# Fitting a nanobody to the charged face of OGG1

A protein surface rich in lysine, arginine and asparagine is comfortable in water. A binder that covers it must replace that water with suitable charges and hydrogen bonds, while also fitting the nonpolar groups in between. That is the problem at this site on OGG1, a DNA repair N-glycosylase/DNA lyase from Arabidopsis thaliana.

Target sequence: MKRPRPTSQPSISSTVKPPLSPPVTPILKQKLHRTGTPKWFPLKLTHTELTLPLTFPTGQTFRWKKTGAIQYSGTIGPHLVSLRQRPGDDAVSYCVHCSTSPKSAELALLDFLNAEISLAELWSDFSKKDPRFGELARHLRGARVLRQDPLECLIQFLCSSNNNIARITKMVDFVSSLGLHLGDIDGFEFHQFPSLDRLSRVSEEEFRKAGFGYRAKYITGTVNALQAKPGGGNEWLLSLRKVELQEAVAALCTLPGVGPKVAACIALFSLDQHSAIPVDTHVWQIATNYLLPDLAGAKLTPKLHGRVAEAFVSKYGEYAGWAQTLLFIAELPAQKTLLQSFSQPINKLDESAEVNETSCDTLKP

Starting nanobody: QVQLVESGGGLVQPGGSLRLSCAASGFTFSSYEMTWVRQAPGKGPEWIATIGTAGDTMRDDSTKGRFTISRDNAKNTLYLQMTSLKPEDTALYYCAKEGYSPSDDYEPFDYRGPGTQVTVSS

Structure prediction before any mutation:
């Protein structure tokens, strides 16, 4: 079967290109510079502050690709960067393939990584509050929460509803292809994420032909709702970084396709809401086993989502979302098998023979 | 109530072909997205392809060009045509009915069949 084109024309599987709508005149204030032989520089983050396999392929972003045995690549605004961690090197290294300037790319990368937040300090605090966290953290260092662009994060998580990671990734690749092509690495195409205006020129039918199913309506509806915001939809999303979590979640839930879990993901991964808890069936099980044992056997409901979030915040404080993120990563198949290989884990895991680095459904249990 | 029954698996030599079928009952088949998933021994589940209600499809790149998903709504049947089979395609293949509701954020793939075994071996 031929894959639909990203335009309204009959599908041809030869290319994935932006729709044929006229492009918006680009802003000429900043120019992009492409580097033919990029140089590698140390990032001021050790492996205990950042471990790439515990940060990128874990379901907080779907736009970063493994582009080598020890390398991940992705875009941040107009910047195309790669990260790598060599055995024996303590510091993570980066290089810039495309940017408005090397300095702005470095600053954007550090901001994206939340580099000003010390993971060592947070995990020391969490470990004092919860011995189980301390045991897991000993083996799973460097699992950072990213600081993504709010529109980019929102659209990615609209793709995530009732969906698996492989399909989500293909959907997000299609959306990314609507933006400016920045380069190719290891056979992957990399694009600047499309603007809200660019997204508004893609019809529900085009998304459906690309295989989005019912999510097509949520994306087009959300884009329309954002464009109607006074002051602009990007500005409206950014303003949610400066309000209380409960207000941010309520605001996000007014958007088509955004329920409590998706709103919490957007809040945690893009809106500096470090206490947000995206509650799914794995997080529910963790909560009922440790924090709310009286609710064991009860069915997760929207009302109970709030109780779970309150329990995590009561236990771990204002950065409870970072603690929850590690606990969630510990439940992924690859990490479960690793943890079972260490003597005397707190809980017995029976799936050691089924380790699979690619079969993780971080948005659905 | 909801029932999905896969068939068409078996032993096949490398380079061979198989057509898998999934008979659906207990729901309005034409109203739901349908998915093929496989699981090899010792591996987690691996998404193969999904077909939408309008016949639109999305496929995983790992089987690129070798596997084709289709549906016949008049027969309530989902198909997977597999060609150029390789030993690494050996797995249990099962179909799944996708959830469909704005509130399905908390509903995993709850409805799947028991699967049909595909073994690719000389």
């Amino acid at each position: 079967m031929k894959r639909p084109r990203p335009t309204s024309q009959p599908s041809i599987s030869s290319t994935v290109k932006p729709p044929l709508s006229p492009p918006v005149t680009p802003i000429l204030k900043q120019k992009l510079h492409r580097t033919g032989t990029p140089k590698w520089f140390p990032l001021k983050l050790t492996h205990t502050e950042l471990t790439l396999p515990l940060t990128f392929p874990t379901g907080q972003t779907f736009r970063w690709k493994k582009t080598g045995a020890i390398q991940y690549s992705g875009t941040i605004g107009p910047h195309l960067v790669s990260l790598r961690q060599r055995p024996g090197d303590d510091a993570v290294s980066y290089c810039v393939h495309c940017s408005t300037s090397p300095k702005s790319a470095e600053l954007a990368l550090l901001d994206f990584l939340n580099a000003e937040i010390s993971l060592a300090e947070l995990w020391s605090d969490f470990s004092k509050k919860d011995p189980r966290f301390g045991e897991l953290a000993r083996h799973l260092r460097g699992a950072r929460v990213l600081r993504q662009d709010p529109l980019e994060c929102l659209i990615q998580f609209l793709c995530s509803s009732n969906n698996n990671i492989a399909r989500i990734t293909k959907m997000v690749d299609f959306v990314s292809s609507l933006g400016l092509h920045l380069g190719d690495i290891d056979g992957f195409e990399f694009h600047q994420f499309p603007s809200l205006d660019r997204l508004s020129r893609v019809s529900e039918e085009e998304f459906r032909k690309a295989g989005f199913g019912y999510r097509a309506k949520y994306i087009t509806g959300t884009v329309n709702a954002l464009q109607a915001k006074p002051g602009g939809g990007n500005e409206w999303l950014l303003s949610l970084r400066k309000v209380e979590l409960q207000e941010a979640v309520a605001a996000l839930c007014t958007l088509p396709g955004v329920g409590p879990k998706v709103a919490a993901c957007i809040a945690l991964f893009s809106l500096d809401q470090h206490s947000a808890i995206p509650v799914d069936t794995h997080v529910w099980q963790i909560a009922t086993n440790y924090l709310l044992p009286d609710l064991a056997g009860a069915k997760l409901t929207p009302k109970l989502h709030g109780r779970v979030a309150e329990a995590f915040v009561s236990k771990y404080g204002e950065y409870a979302g970072w603690a929850q993120t590690l606990l969630f990563i510990a439940e992924l198949p690859a990490q479960k098998t690793l943890l079972q290989s260490f003597s005397q884990p707190i809980n017995k895991l029976d799936e050691s023979a089924e380790v699979n680095e690619t079969s993780c459904d971080t948005l659905k249990p | 109530q909801v029932q999905l029954v896969e068939s068409g698996g078996g032993l096949v030599q490398p380079g061979g072909s198989l057509r898998l079928s999934c008979a659906a009952s207990g729901f309005t088949f034409s109203s739901y997205e349908m998915t093929w998933v496989r699981q090899a021994p010792g591996k987690g589940p691996e998404w193969i392809a999904t077909i939408g209600t309008a016949g639109d499809t999305m496929r995983d790149d790992s089987t690129k060009g070798r596997f084709t998903i289709s549906r016949d709504n008049a027969k309530n049947t989902l198909y997977l045509q597999m060609t150029s089979l390789k030993p690494e395609d050996t797995a249990l293949y099962y179909c799944a009915k996708e959830g469909y509701s704005p509130s399905d954020d908390y509903e995993p793939f709850d409805y799947r069949g028991p699967g049909t075994q595909v073994t690719v071996s000389s």

Numbering is sequential along each chain and follows no antibody scheme. Every structure and effect on binding here is a prediction model's judgment, with nothing measured.

In the starting complex, the nanobody's E33 forms salt bridges with target R167 and R215, and its D61 pairs with target K170. Its W47, T50 and M58 rest against the target helix bearing R167 and K170. Each candidate makes replacements in the best nanobody so far, called the reference.

## 1. K97R/P102D/D104S

K97R/P102D/D104S, all in the CDR3 loop, is predicted to impair binding. The pose shifts, and D102 makes a backbone hydrogen bond to target Y218, where proline had rested. Position 104 goes from grazing target N162 to grazing G259 and P260, while neither residue at 97 has a steady partner. Losing proline's packing and rigidity may contribute. The starting design remains the reference.

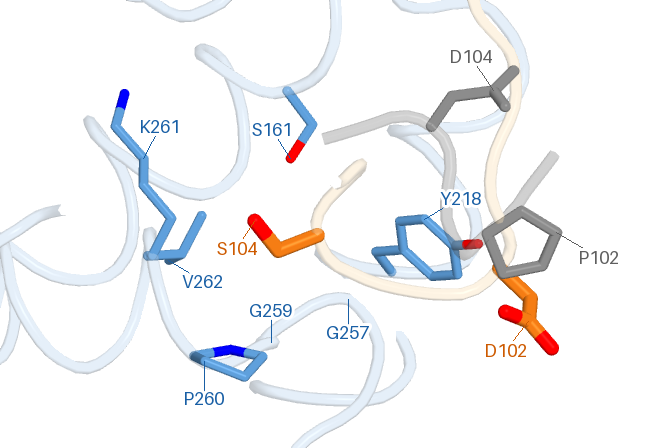
P102D and D104S near target Y218, G259 and P260, with old side chains gray, new ones orange and target residues blue. In every panel, a dashed line is a polar contact in that particular model; the description keeps to bonds found in a majority of the models.

## 2. P102D/D104S/F109W

P102D/D104S/F109W scores above the starting design and becomes the reference. W109 keeps phenylalanine's contact with target N164, D102 has no steady partner, and S104 brushes target K261. In the shifted pose, binder E107 hydrogen-bonds to target T281, while binder Y106 leaves target L300. The larger ring may help, but this candidate also differs from the first by retaining K97.

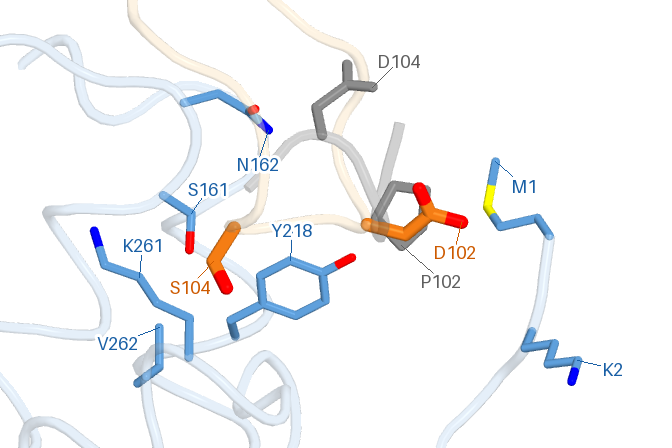
P102D and D104S with target N162, Y218 and K261.

## 3. S103F

S103F alone gives a predicted loss and is dropped. Serine lightly touches target N162, whereas phenylalanine finds no stable contact. The nanobody moves, gaining hydrogen bonds to N162, but its E107 and W109 lose target T281 and N164, respectively. In this setting, the exposed hydrophobic ring probably offers little in return.

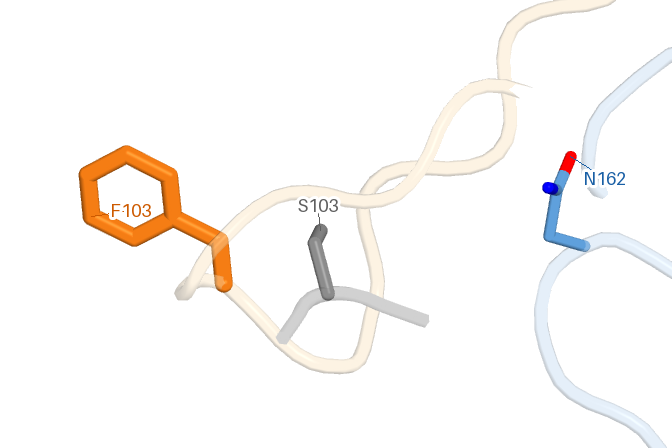
S103F shown with target N162.

## 4. Y106F

With Y106F in CDR3, the nanobody is less likely to bind, by the model. Tyrosine only skims target N162, while phenylalanine settles among target G59, F62, I165, I168 and F328. That nonpolar pocket suits the ring, but the pose change separates binder W47 from target N164 and binder E107 from target T281. Those losses may outweigh the new packing, and Y106 stays.

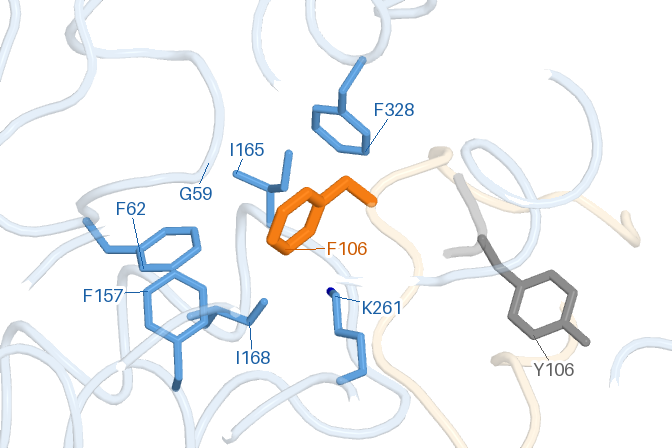
Y106F near target F62, I165, I168 and F328, with the old binder overlaid on the new pose.

## 5. G99H/S103H

G99H/S103H probably scores below the reference and is not kept. Both original CDR3 residues make only glancing contacts. After a pose shift, H99 hydrogen-bonds to target N162, and H103 lies against target P260 and bonds to H305. Binder E107 again loses target T281, but the contacts do not clearly explain the result.

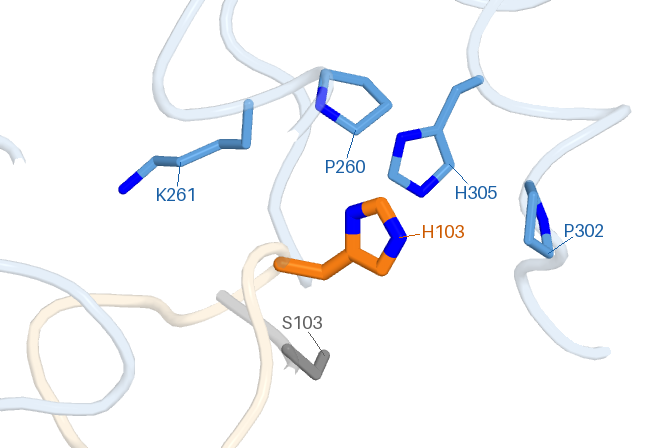
S103H near target P260 and H305, with the old binder overlaid on the new pose.

## 6. Y106W/W109F

Y106W/W109F is predicted to weaken binding, so the reference stands. W106 reaches target K261, D280 and H305, but position 109 gives up its packing against target N164 and merely brushes N162. The shifted pose also breaks binder E107's bond to target T281. Gains at one ring may be coming at the expense of its neighbours.

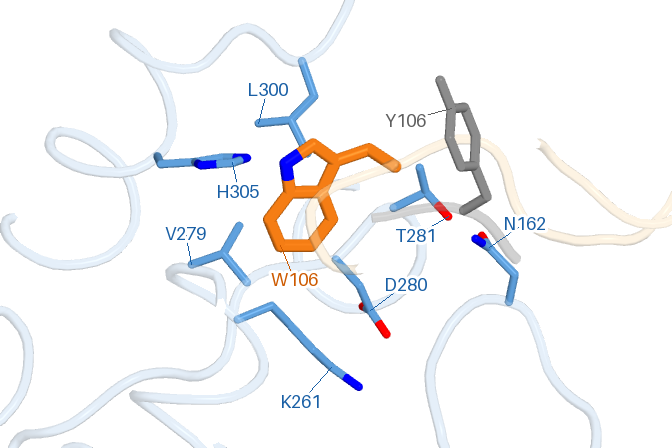
Y106W beside target K261, D280 and H305.

## 7. E98Q/S103F/S104G

E98Q/S103F/S104G brings a large predicted gain and becomes the reference. These CDR3 positions, previously at the margins, all engage in a new pose. Q98 hydrogen-bonds to the backbone of target N162, and G104 uses its own backbone to bond to target K261. F103 nestles against target D280, L300, T301, P302 and H305. Binder Y106 now occupies the pocket around target F62.

Because S103F alone scores worse, the ring's value seems to depend on its neighbours. Glycine may permit a turn that positions it, and glutamine offers a hydrogen bond donor that glutamate lacks. The credit belongs to the combination.

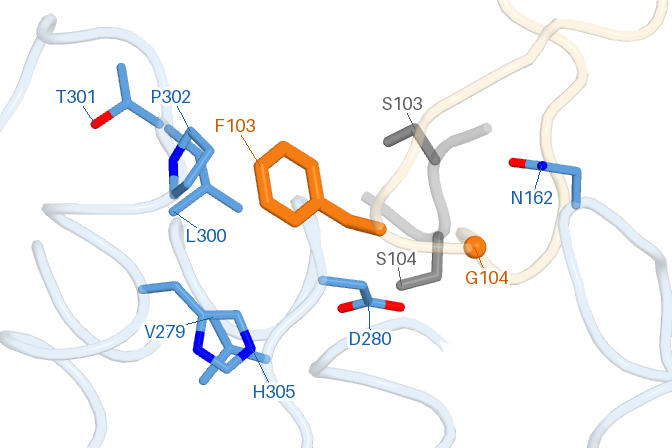
S103F and S104G near target D280, L300, P302 and H305, with the old binder overlaid on the new pose.

## 8. D102E/Y106W

D102E/Y106W leaves predicted binding about the same and is not adopted. Unlike the unpartnered aspartate, E102 forms a salt bridge with target K2. W106 keeps tyrosine's contacts with target F62 and F328, exchanging I168 and a hydrogen bond to G59 for packing against T58, G59 and I165. The pocket appears to accept a larger ring without rewarding it.

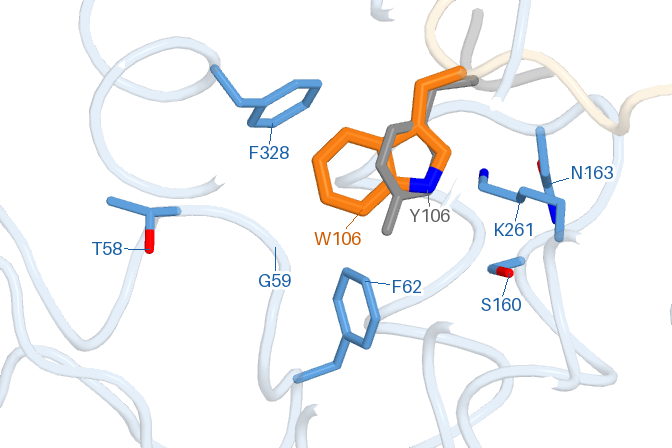
Y106W among target T58, G59, F62 and F328.

## 9. M58F/Y106A

M58F/Y106A scores far below the reference and is discarded. The model cannot place this nanobody reliably, so its contacts are unknown. In the reference, CDR2's flexible M58 fits against target R167, K170, M171 and G211, while Y106 fills the nonpolar pocket. A rigid ring at 58 could clash, alanine at 106 could leave a cavity, or both.

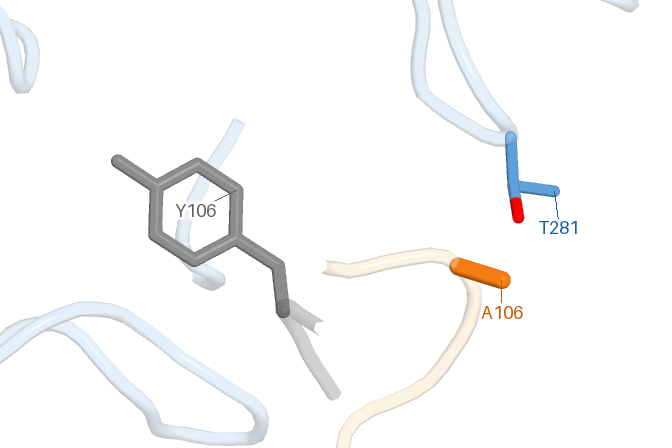
Y106A with target T281, the old binder overlaid on the new pose.

## 10. Y106F

On the current reference, Y106F makes little predicted difference and is not retained. Removing the hydroxyl removes the bond to target G59, but the ring still contacts target F62, I168 and F328, adds I165, and gains a backbone bond to D280. The contrast with candidate 4 may arise because tyrosine already sits in the pocket here, so no rearrangement is needed.

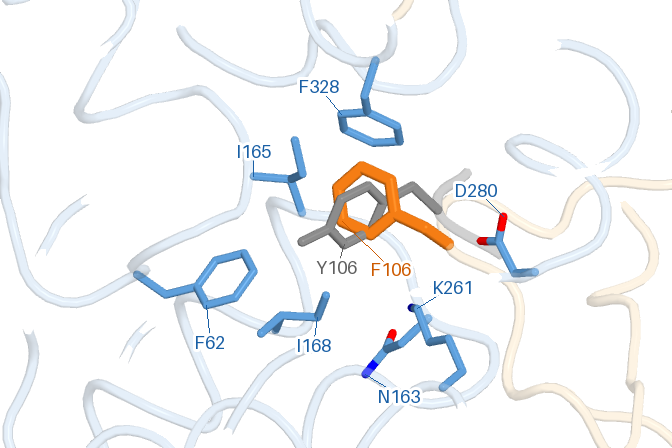
Y106F near target F62, I165, D280 and F328, with the old binder overlaid on the new pose.

## 11. Y106F/Y111V

Y106F/Y111V scores about level with the reference, which stays. F106 keeps target F62 and I168 but loses G59 and F328. Neither tyrosine nor valine at 111, at the end of CDR3, touches the target steadily, which may explain the tolerance there.

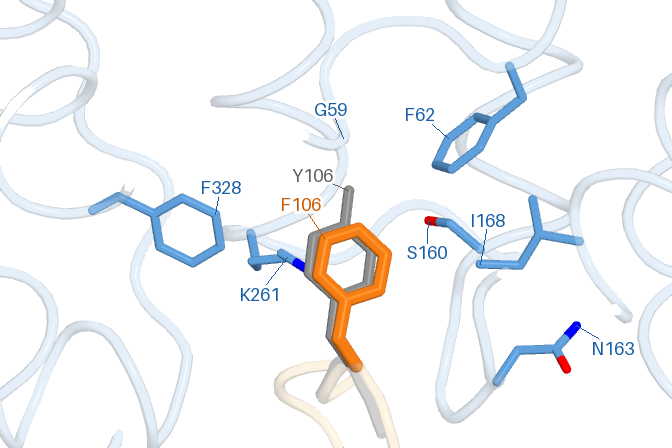
Y106F beside target F62, I168 and F328.

## 12. R59Y/Y100Q/Y106F

Predicted binding is essentially unchanged by R59Y/Y100Q/Y106F, so none is carried forward. In CDR2, Y59 turns a faint contact with target K170 into a backbone hydrogen bond. In CDR3, Q100 loses tyrosine's packing against target Y214. F106 fills the pocket and bonds through its backbone to target D280 and H282. These gains and losses may cancel.

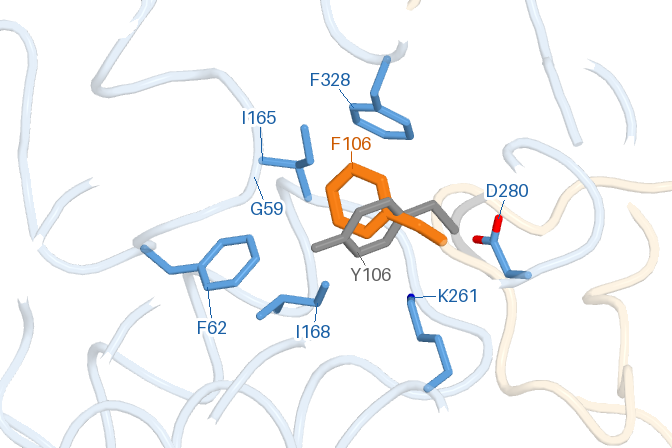
Y106F among target G59, F62, I165, I168 and F328.

## 13. G52T/Y100Q/D102E/Y106F

G52T/Y100Q/D102E/Y106F is predicted to improve binding and becomes the reference. In CDR2, T52 meets target G211 and G213, where glycine had no steady contact, and nearby binder D56 moves to target R208 and K209. The longer E102 reaches target P302, while Q100 and F106 behave much as in candidate 12.

Target glycines leave backbone exposed, which a small branched side chain can plausibly cover. G52T is also the only replacement absent from the earlier neutral candidates, but it is not tested alone, so its role remains an inference.

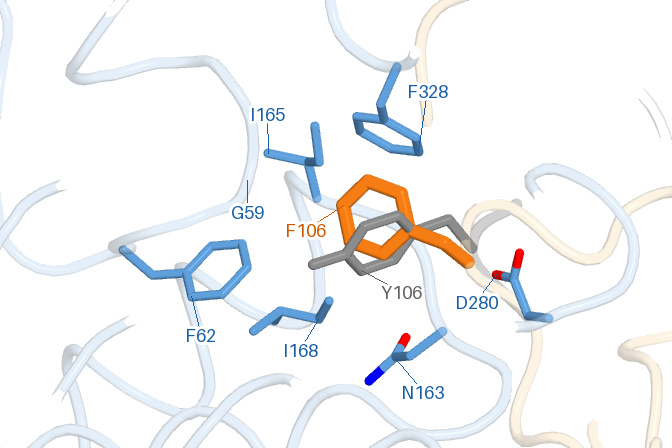
Y106F with target F62, I165, I168, D280 and F328.

## 14. E33D/Q100Y

E33D/Q100Y causes a large predicted loss and is rejected. No dependable pose emerges. Q100, which only grazes target N162, reverts to a tyrosine that earlier references tolerate, so suspicion falls on E33D in CDR1. Aspartate keeps the charge but is one carbon shorter, and may be unable to bridge target R167 and R215.

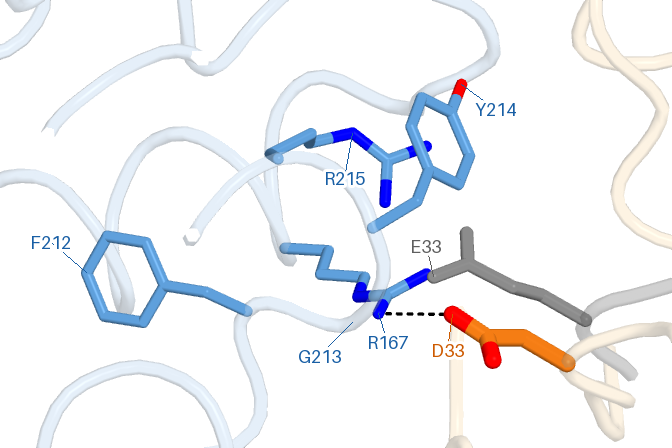
E33D shown with target R167, Y214 and R215.

## What OGG1 wants from a binder

Candidate 13 is the best overall, scoring far above the start with a confidently predicted interface. Relative to the start, it carries G52T/E98Q/Y100Q/P102E/S103F/D104G/Y106F/F109W.

Final sequence: QVQLVESGGGLVQPGGSLRLSCAASGFTFSSYEMTWVRQAPGKGPEWIATITTAGDTMRDDSTKGRFTISRDNAKNTLYLQMTSLKPEDTALYYCAKQGQSEFGDFEPWDYRGPGTQVTVSS

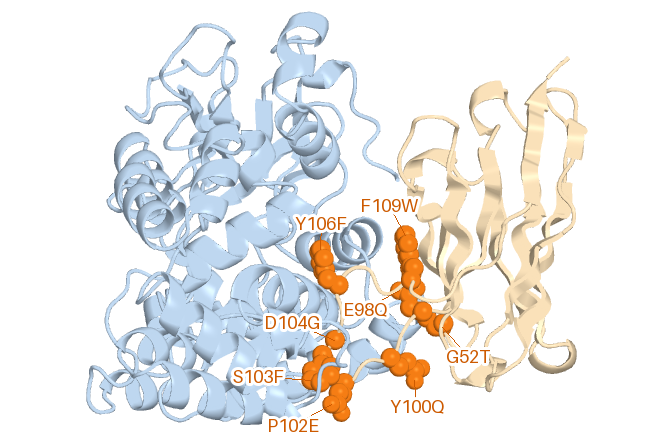
The final complex, with the target pale blue, the binder pale orange and side chains that differ from the start as orange spheres.

The predictions favor acidic side chains that reach the target's positive charges: binder E33 to R167 and R215, D56 to K209, and D61 to K170. Beside them, binder W47, T50 and M58 cover the helix, and a compact T52 lies against the glycine-rich loop.

In CDR3, they favor an aromatic residue at 106 for the pocket lined by target F62, I165, I168 and F328. Tyrosine, phenylalanine and tryptophan all appear acceptable once the loop is seated. Binder F103 suits the patch around target P302 when accompanied by Q98 and G104. The loop's backbone hydrogen-bonds to target N162 and N163, while binder W109 rests on N164.

The predictions caution against shortening E33, pairing a ring at 58 with a small residue at 106, and adding bulk to CDR3 that wins local contacts while displacing others. Each replacement needs judging in its own setting, since the same side chain can score differently when its neighbours change.